User: How can a binder grip a site where greasy leucines and isoleucines lie among serines, exposed backbone and charged side chains? My target is a bacterial anti-sigma factor antagonist, and my binder a 93-residue minibinder.

Target: MRAPYLEEKLMQEKAKLSVEAEQGDKATILIVNGRVDGSSVGILENAVQEQINAGNKTLVFDFKDMSYISSAGLRALLIAARLTQKEGGKALFCALADHIAEIFEISGFNEILDIRATRTDALDAL

Starting binder: QKLPLTPEEYAKLGELIEKARKEPNYAELFKKIYEKYKDELKIKELENAFAYLLKKYYKSKGEEKELRRRALRFVGYMVDLLDEVAEIEEAEQ

Structure prediction before any mutation:
């Protein structure tokens, strides 16, 4: 009994992060769930690159269900913002939980990234 | 684990880099700082420093808290700056 149930639980803990893409009229919404750290950040980076490769150059990152972000994660967001700008689009970031917003303020990223309170606010700015 | 630099050292480097970015010779000034501290400024070391400083930030207050806040801001900015430098150096090969 230990192996099937425990392995599934361990796999869930190791995955830590999922990113879902939702296509909209003026932007692709990337819904970020879980933890963005050095072990998981590749999932986010791949999701961004897939959208750019598909021609979706304006991205809205919905962080409502993001529970943590490390410096590696913050780096990935900055790279995404630069990449979208280079491709003629833009990146907006929204729905930071209070503890995540504090991480952004401490690190200074709230002054560098275009952060909006809600998904609706981000879409309205487009 | 002990960090490769103290919070004071991280914060001071942040001030130096911020001032240097405003200078016409920024690339030269940044390269000097980077070469002096390149082992301490590796991405893995910055990730470790970020996690450690953030934990200490929440446990501190007053001037100690503000010092850690400044150190954290430097660590956040350095991830960006080192990524830019690494891309430039690889392109020059």
């Amino acid at each position: 009994m230990r192996a099937p149930y425990l392995e599934e639980k361990l796999m869930q803990e190791k995955a830590k992060l999922s990113v879902e893409a939702e296509q909209g009229d003026k932007a692709t919404i990337l819904i970020v769930n879980g933890r963005v750290d050095g072990s998981s950040v590749g999932i986010l980076e791949n999701a961004v690159q897939e959208q750019i490769n598909a021609g979706n150059k304006t991205l809205v990152f919905d962080f409502k269900d993001m529970s943590y972000i490390s410096s590696a994660g913050l780096r990935a967001l900055l790279i995404a913002a630069r990449l979208t700008q280079k491709e003629g689009g833009k990146a907006l970031f929204c729905a930071l939980a209070d503890h995540i917003a504090e991480i952004f303020e401490i690190s200074g990223f709230n002054e560098i990234l275009d952060i909006r309170a809600t998904r609706t606010d981000a879409l309205d700015a487009l | 684990q002990k960090l490769p630099l103290t919070p004071e050292e991280y914060a001071k480097l942040g001030e130096l880099i911020e001032k240097a970015r405003k200078e016409p010779n920024y690339a030269e000034l940044f390269k000097k700082i980077y070469e002096k501290y390149k082992d301490e400024l590796k991405i893995k070391e910055l990730e470790n420093a970020f996690a450690y400083l953030l934990k200490k930030y929440y446990k501190s207050k007053g001037e100690e808290k503000e010092l850690r806040r400044r150190a954290l801001r430097f660590v956040g900015y350095m991830v960006d700056l080192l990524d830019e430098v690494a891309e430039i150096e690889e392109a020059e090969q």

Advisor: It has to cover the hydrocarbon without leaving buried polar groups unpartnered, here using its helices 3 and 4. All the structures and binding effects we discuss are computed, not measured.

User: Binder F50, on helix 3, rests against target S70, S71, L74, I103 and S107. Would skipping F50→Q mean missing a better binder?

Advisor: No, predicted binding falls sharply. The variant cannot be placed reliably, so the loss of the ring's broad contact is only a possible cause.

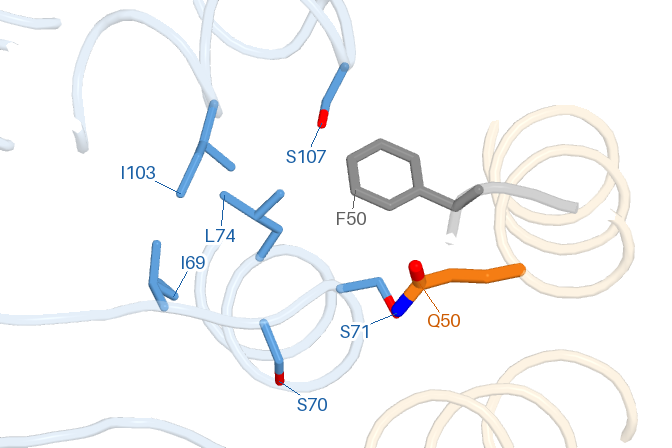
F50→Q near target S70, S71 and I103, with the old side chain gray, the new orange and target residues blue. Throughout, dashed lines are the polar contacts of just the one model drawn; some don't hold up in repeat predictions, and the text doesn't count them.

User: R69, on binder helix 4, grazes target E105 and I106. Is R69→Q good or bad for binding?

Advisor: Bad, by prediction. No dependable pose emerges, and such faint original contacts don't explain the loss.

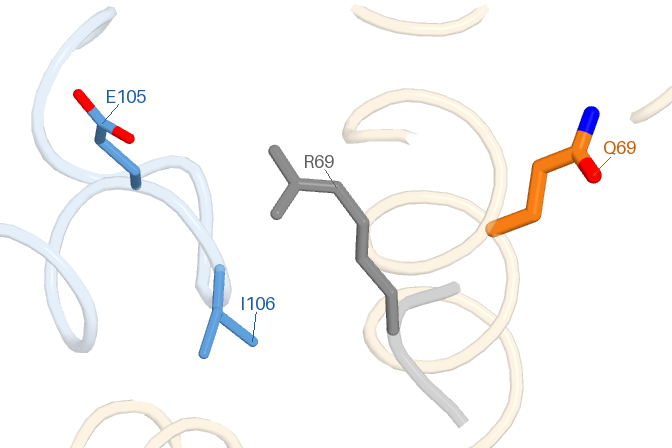
R69→Q, laid onto the earlier pose, beside target E105 and I106.

User: L54, on binder helix 3, leans on target I103. Would L54→F destabilise the complex?

Advisor: Yes, that is the prediction. The pose is uncertain, but a rigid ring may not fit where leucine does.

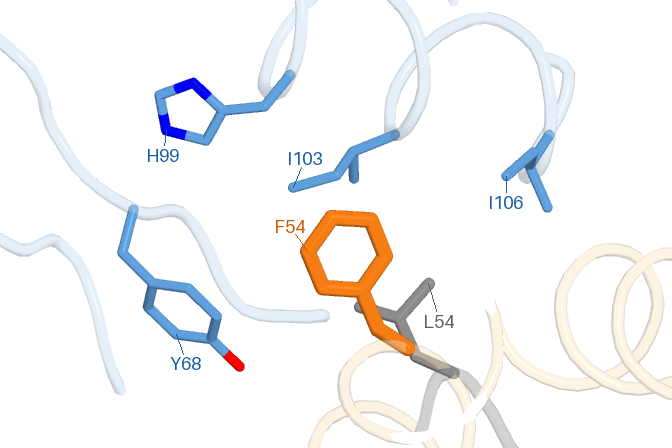
L54→F near target Y68, H99, I103 and I106.

User: D80, on binder helix 4, touches target L78 and forms a salt bridge with R82. How does D80→M compare with the start?

Advisor: It is predicted to bind more tightly. Methionine reaches target G108, F109 and I112, suggesting that a longer, uncharged side chain is worth more here than the salt bridge. M80 carries forward.

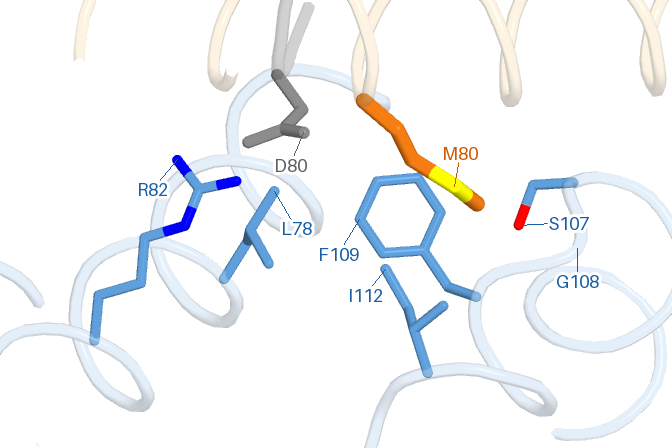
D80→M among target L78, R82, F109 and I112.

User: Binder F50 now contacts target S70, S71, I103 and S107. Which way does F50→S shift affinity?

Advisor: Neither way appreciably, as modelled. Serine hydrogen-bonds to target S71, and binder I43, E47 and Y58 gain contacts, perhaps offsetting the missing ring. F50 stays.

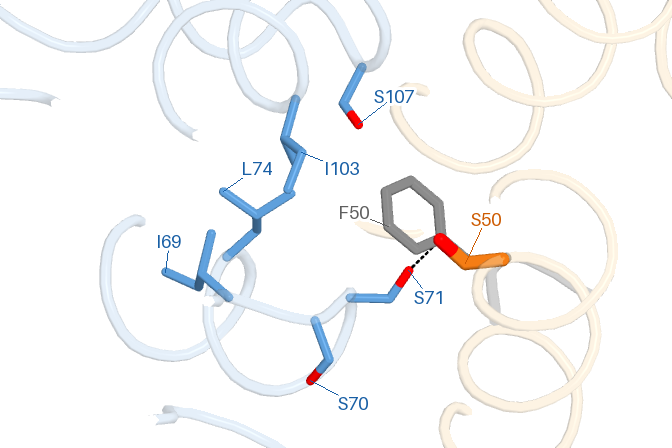
F50→S near target S70, S71, I103 and S107.

User: Binder L54 still meets target I103. With M80 present, is L54→F tolerated?

Advisor: No, computed affinity drops. The ring touches I103, but binder R73 loses a hydrogen bond to the target I106 backbone, so the bulk may disturb the fit nearby.

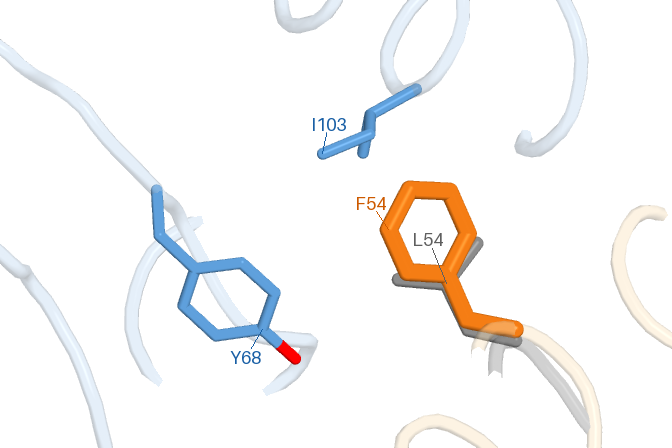
L54→F beside target Y68 and I103.

User: And F50→Q alongside M80, replacing the ring against target S70, S71, I103 and S107? Would dropping it mean missing a better binder?

Advisor: Yes, keep it; predicted binding improves. Glutamine hydrogen-bonds to the backbone of target I69 and S71 and to the S71 side chain, while touching S70. Binder I43 and L46 also engage S71. The amide, both donor and acceptor, seems well matched to this polar patch. Only M80 distinguishes this variant from the first step's, so context matters, though the contacts don't show why.

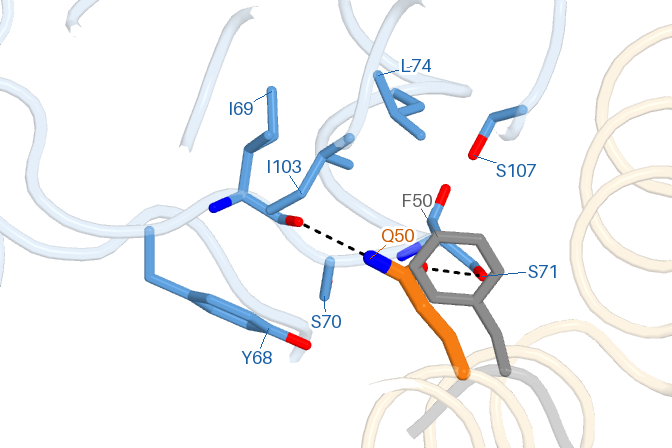
F50→Q near target I69, S70 and S71.

User: E47, on binder helix 3, lies against target D37 and hydrogen-bonds to S70 and the G38 backbone. Good or bad: E47→Y?

Advisor: Very bad, in the prediction. Tyrosine lies against target R75, the binder shifts, and its I43 loses contact with target S71, A72 and R75. The ring probably cannot replace a carboxylate anchored in these loops.

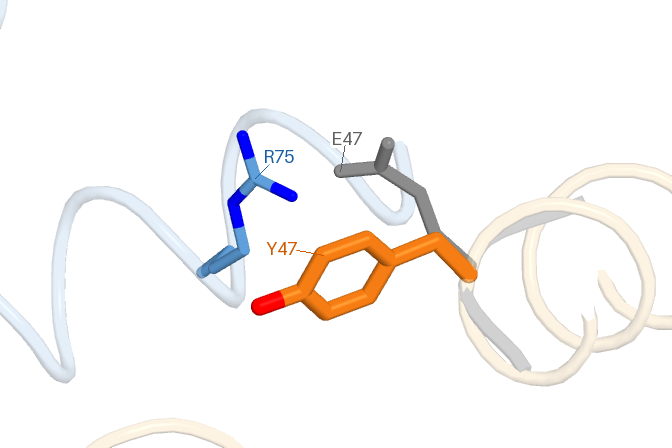
E47→Y beside target R75, with the old binder laid onto the new pose.

User: The next step pairs E47→D, at that same loop contact, with Y77→Q on helix 4, where tyrosine brushes target S107. Would you expect destabilisation?

Advisor: No, the complex is predicted to be more stable, and both substitutions carry forward. D47 hydrogen-bonds to target S70 and the backbone of G38, S71 and A72, while Q77 still only brushes S107. Elsewhere, binder E90 gains a salt bridge to target K86. The shorter carboxylate may fit more snugly, but neither substitution is tested alone.

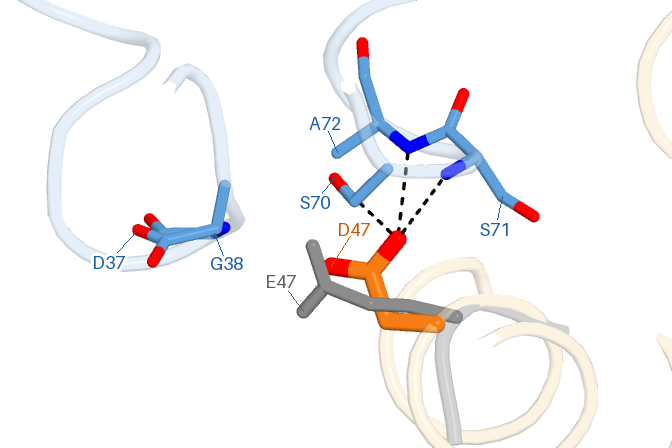
E47→D among target G38, S70, S71 and A72.

User: R73, on binder helix 4, pairs with target E111 and hydrogen-bonds to the E105 backbone. How does R73→K compare with the best design so far?

Advisor: Modelled binding is about equal. Lysine loses both interactions and merely skims target I106 and S107, so they may contribute little overall. R73 stays.

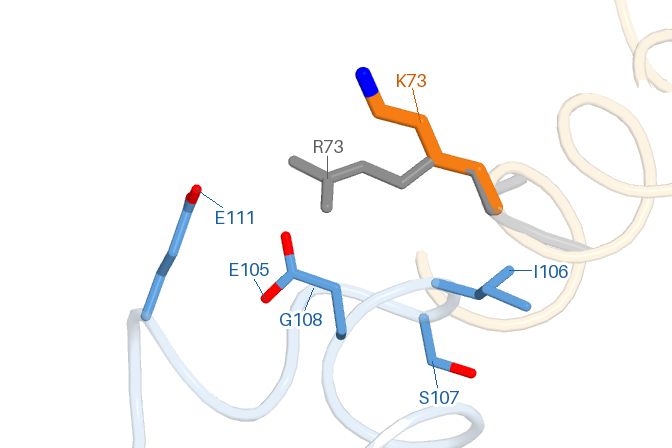
R73→K near target E105, I106, S107 and E111.

User: V79, on binder helix 4, sits against target S71, R75 and F109. Which way does V79→M move affinity?

Advisor: Expected affinity hardly moves. Methionine trades target F109 for A72, and binder D47 and Q50 gain contacts while I43 loses some, plausibly an even exchange. V79 stays.

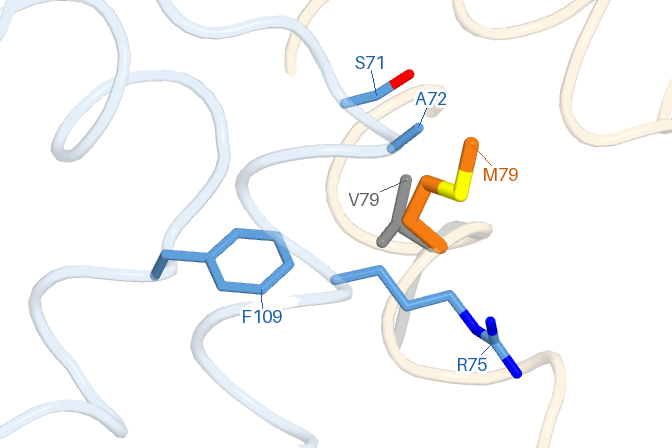
V79→M among target S71, A72, R75 and F109.

User: On binder helix 3, the L46 backbone hydrogen-bonds to target S71, and L54 touches target Y68 and I103. Are L46→E and L54→F tolerated together?

Advisor: No, much predicted affinity is lost. E46 makes no lasting contact, F54 keeps only I103, and binder I43 loses its packing. Phenylalanine is already unfavorable alone, but glutamate's share can't be separated.

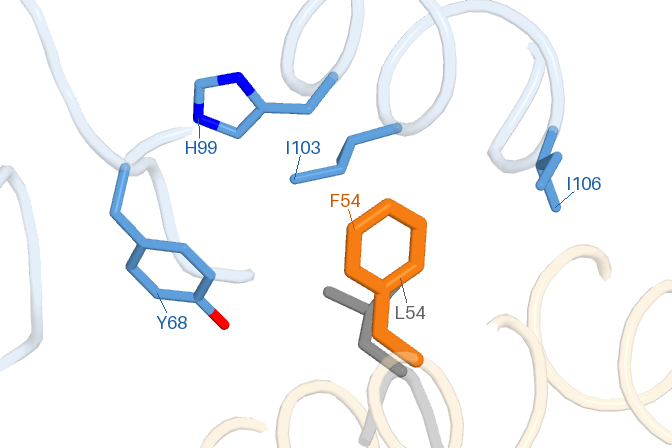
L54→F near target Y68, H99, I103 and I106.

User: E64, on binder helix 4, has no persistent target contact. Would omitting E64→K mean missing an improvement?

Advisor: No, predicted binding is about the same. Lysine doesn't engage the target either, which probably explains why reversing the charge matters little. E64 stays.

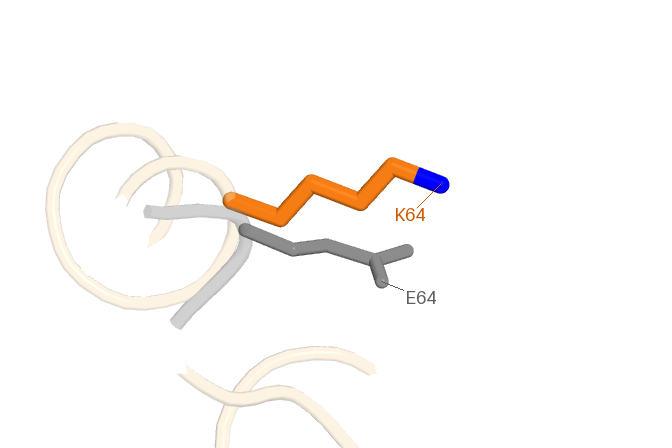
E64→K, with no target residue close enough to draw.

User: Binder Q50 now hydrogen-bonds to target Y68, I69 and S71. Is Q50→V good or bad?

Advisor: Bad, with a large computed loss. Valine scarcely reaches Y68 and S71. It seems to offer neither the hydrogen bonds of glutamine or serine nor the broad surface of phenylalanine.

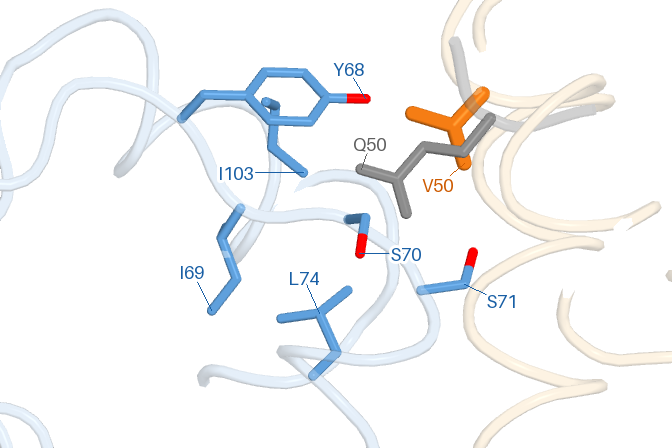
Q50→V near target Y68, I69, S70 and S71.

User: D83, on binder helix 4, touches target L78 and forms a salt bridge with R82. Would D83→V destabilise the complex?

Advisor: No, stabilisation is predicted, and V83 is kept. Valine nestles against target R75, L78 and I79. Covering this largely hydrocarbon surface probably repays the lost charge pair.

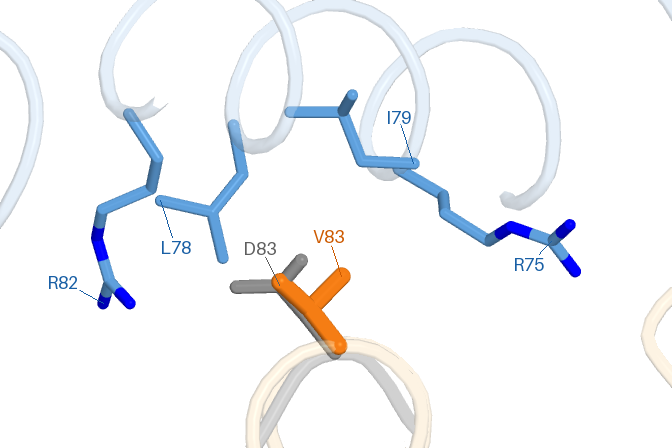
D83→V among target R75, L78, I79 and R82.

User: Binder V79 contacts target S71, R75 and F109, while binder M80 meets target G108, F109 and I112. How does V79→I with M80→Q compare?

Advisor: It is expected to bind much like the best design so far. Isoleucine adds target L74, and glutamine retains F109 and I112. Both may be neutral, or their effects may cancel; neither is kept.

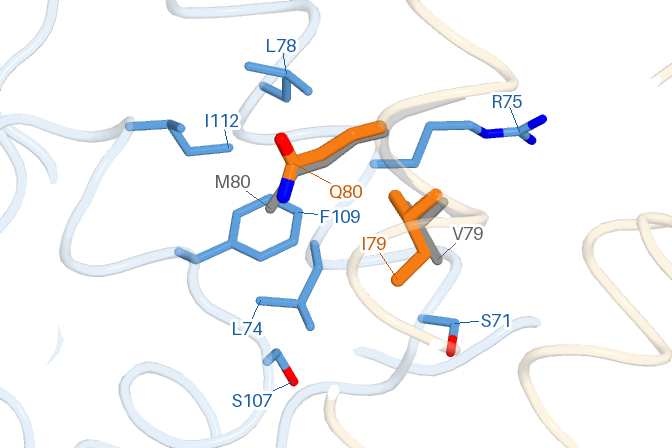
V79→I and M80→Q near target L74, R75, F109 and I112.

User: F74, on binder helix 4, makes no stable contact with the target. In which direction does F74→G shift affinity?

Advisor: Upward, by prediction, so G74 is kept. Glycine makes no stable contact either, and binder Y57 loses its packing against target E102. The contacts don't explain this gain.

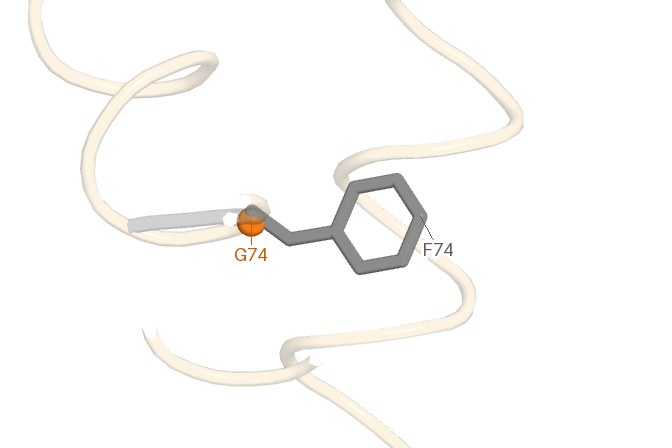
F74→G, with no target residue near enough to show.

User: Which design is best overall?

Advisor: The one combining E47→D, F50→Q, F74→G, Y77→Q, D80→M and D83→V. It is predicted to bind far better than the start, with a confidently modelled interface.

Final binder: QKLPLTPEEYAKLGELIEKARKEPNYAELFKKIYEKYKDELKIKELDNAQAYLLKKYYKSKGEEKELRRRALRGVGQMVMLLVEVAEIEEAEQ

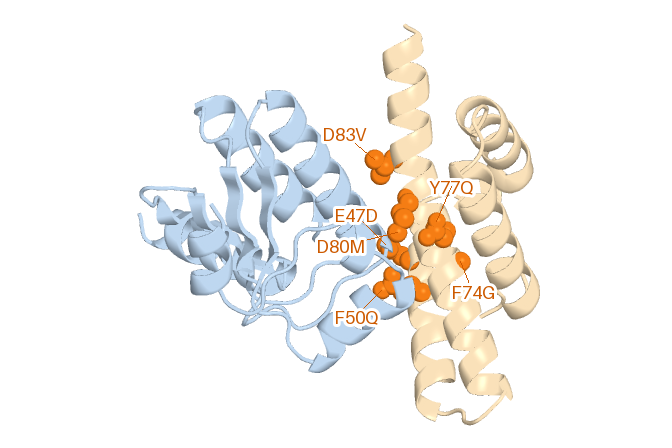
The final complex, with the target pale blue, the binder pale orange and side chains that differ from the start as orange spheres.

User: So what does this target want from a binder?

Advisor: On binder helix 3, the predictions favor hydrogen bonding to the target around G38 and Y68 to A72: a carboxylate at 47 and an amide at 50, the latter helping only once M80 is present. Binder L54 suits target I103, while binder Y57 and L72 cover target I106.

On helix 4, they favor uncharged packing: a long side chain at 80 against target F109 and I112, and a compact hydrophobic one at 83 against target R75, L78 and I79. Farther along, binder E87 and E90 pair with target R82 and K86, though their value is untested. Binder positions 64, 73 and 79 tolerate the alternatives tried.

The predictions argue against tyrosine at 47, valine at 50 and phenylalanine at 54, especially alongside glutamate at 46.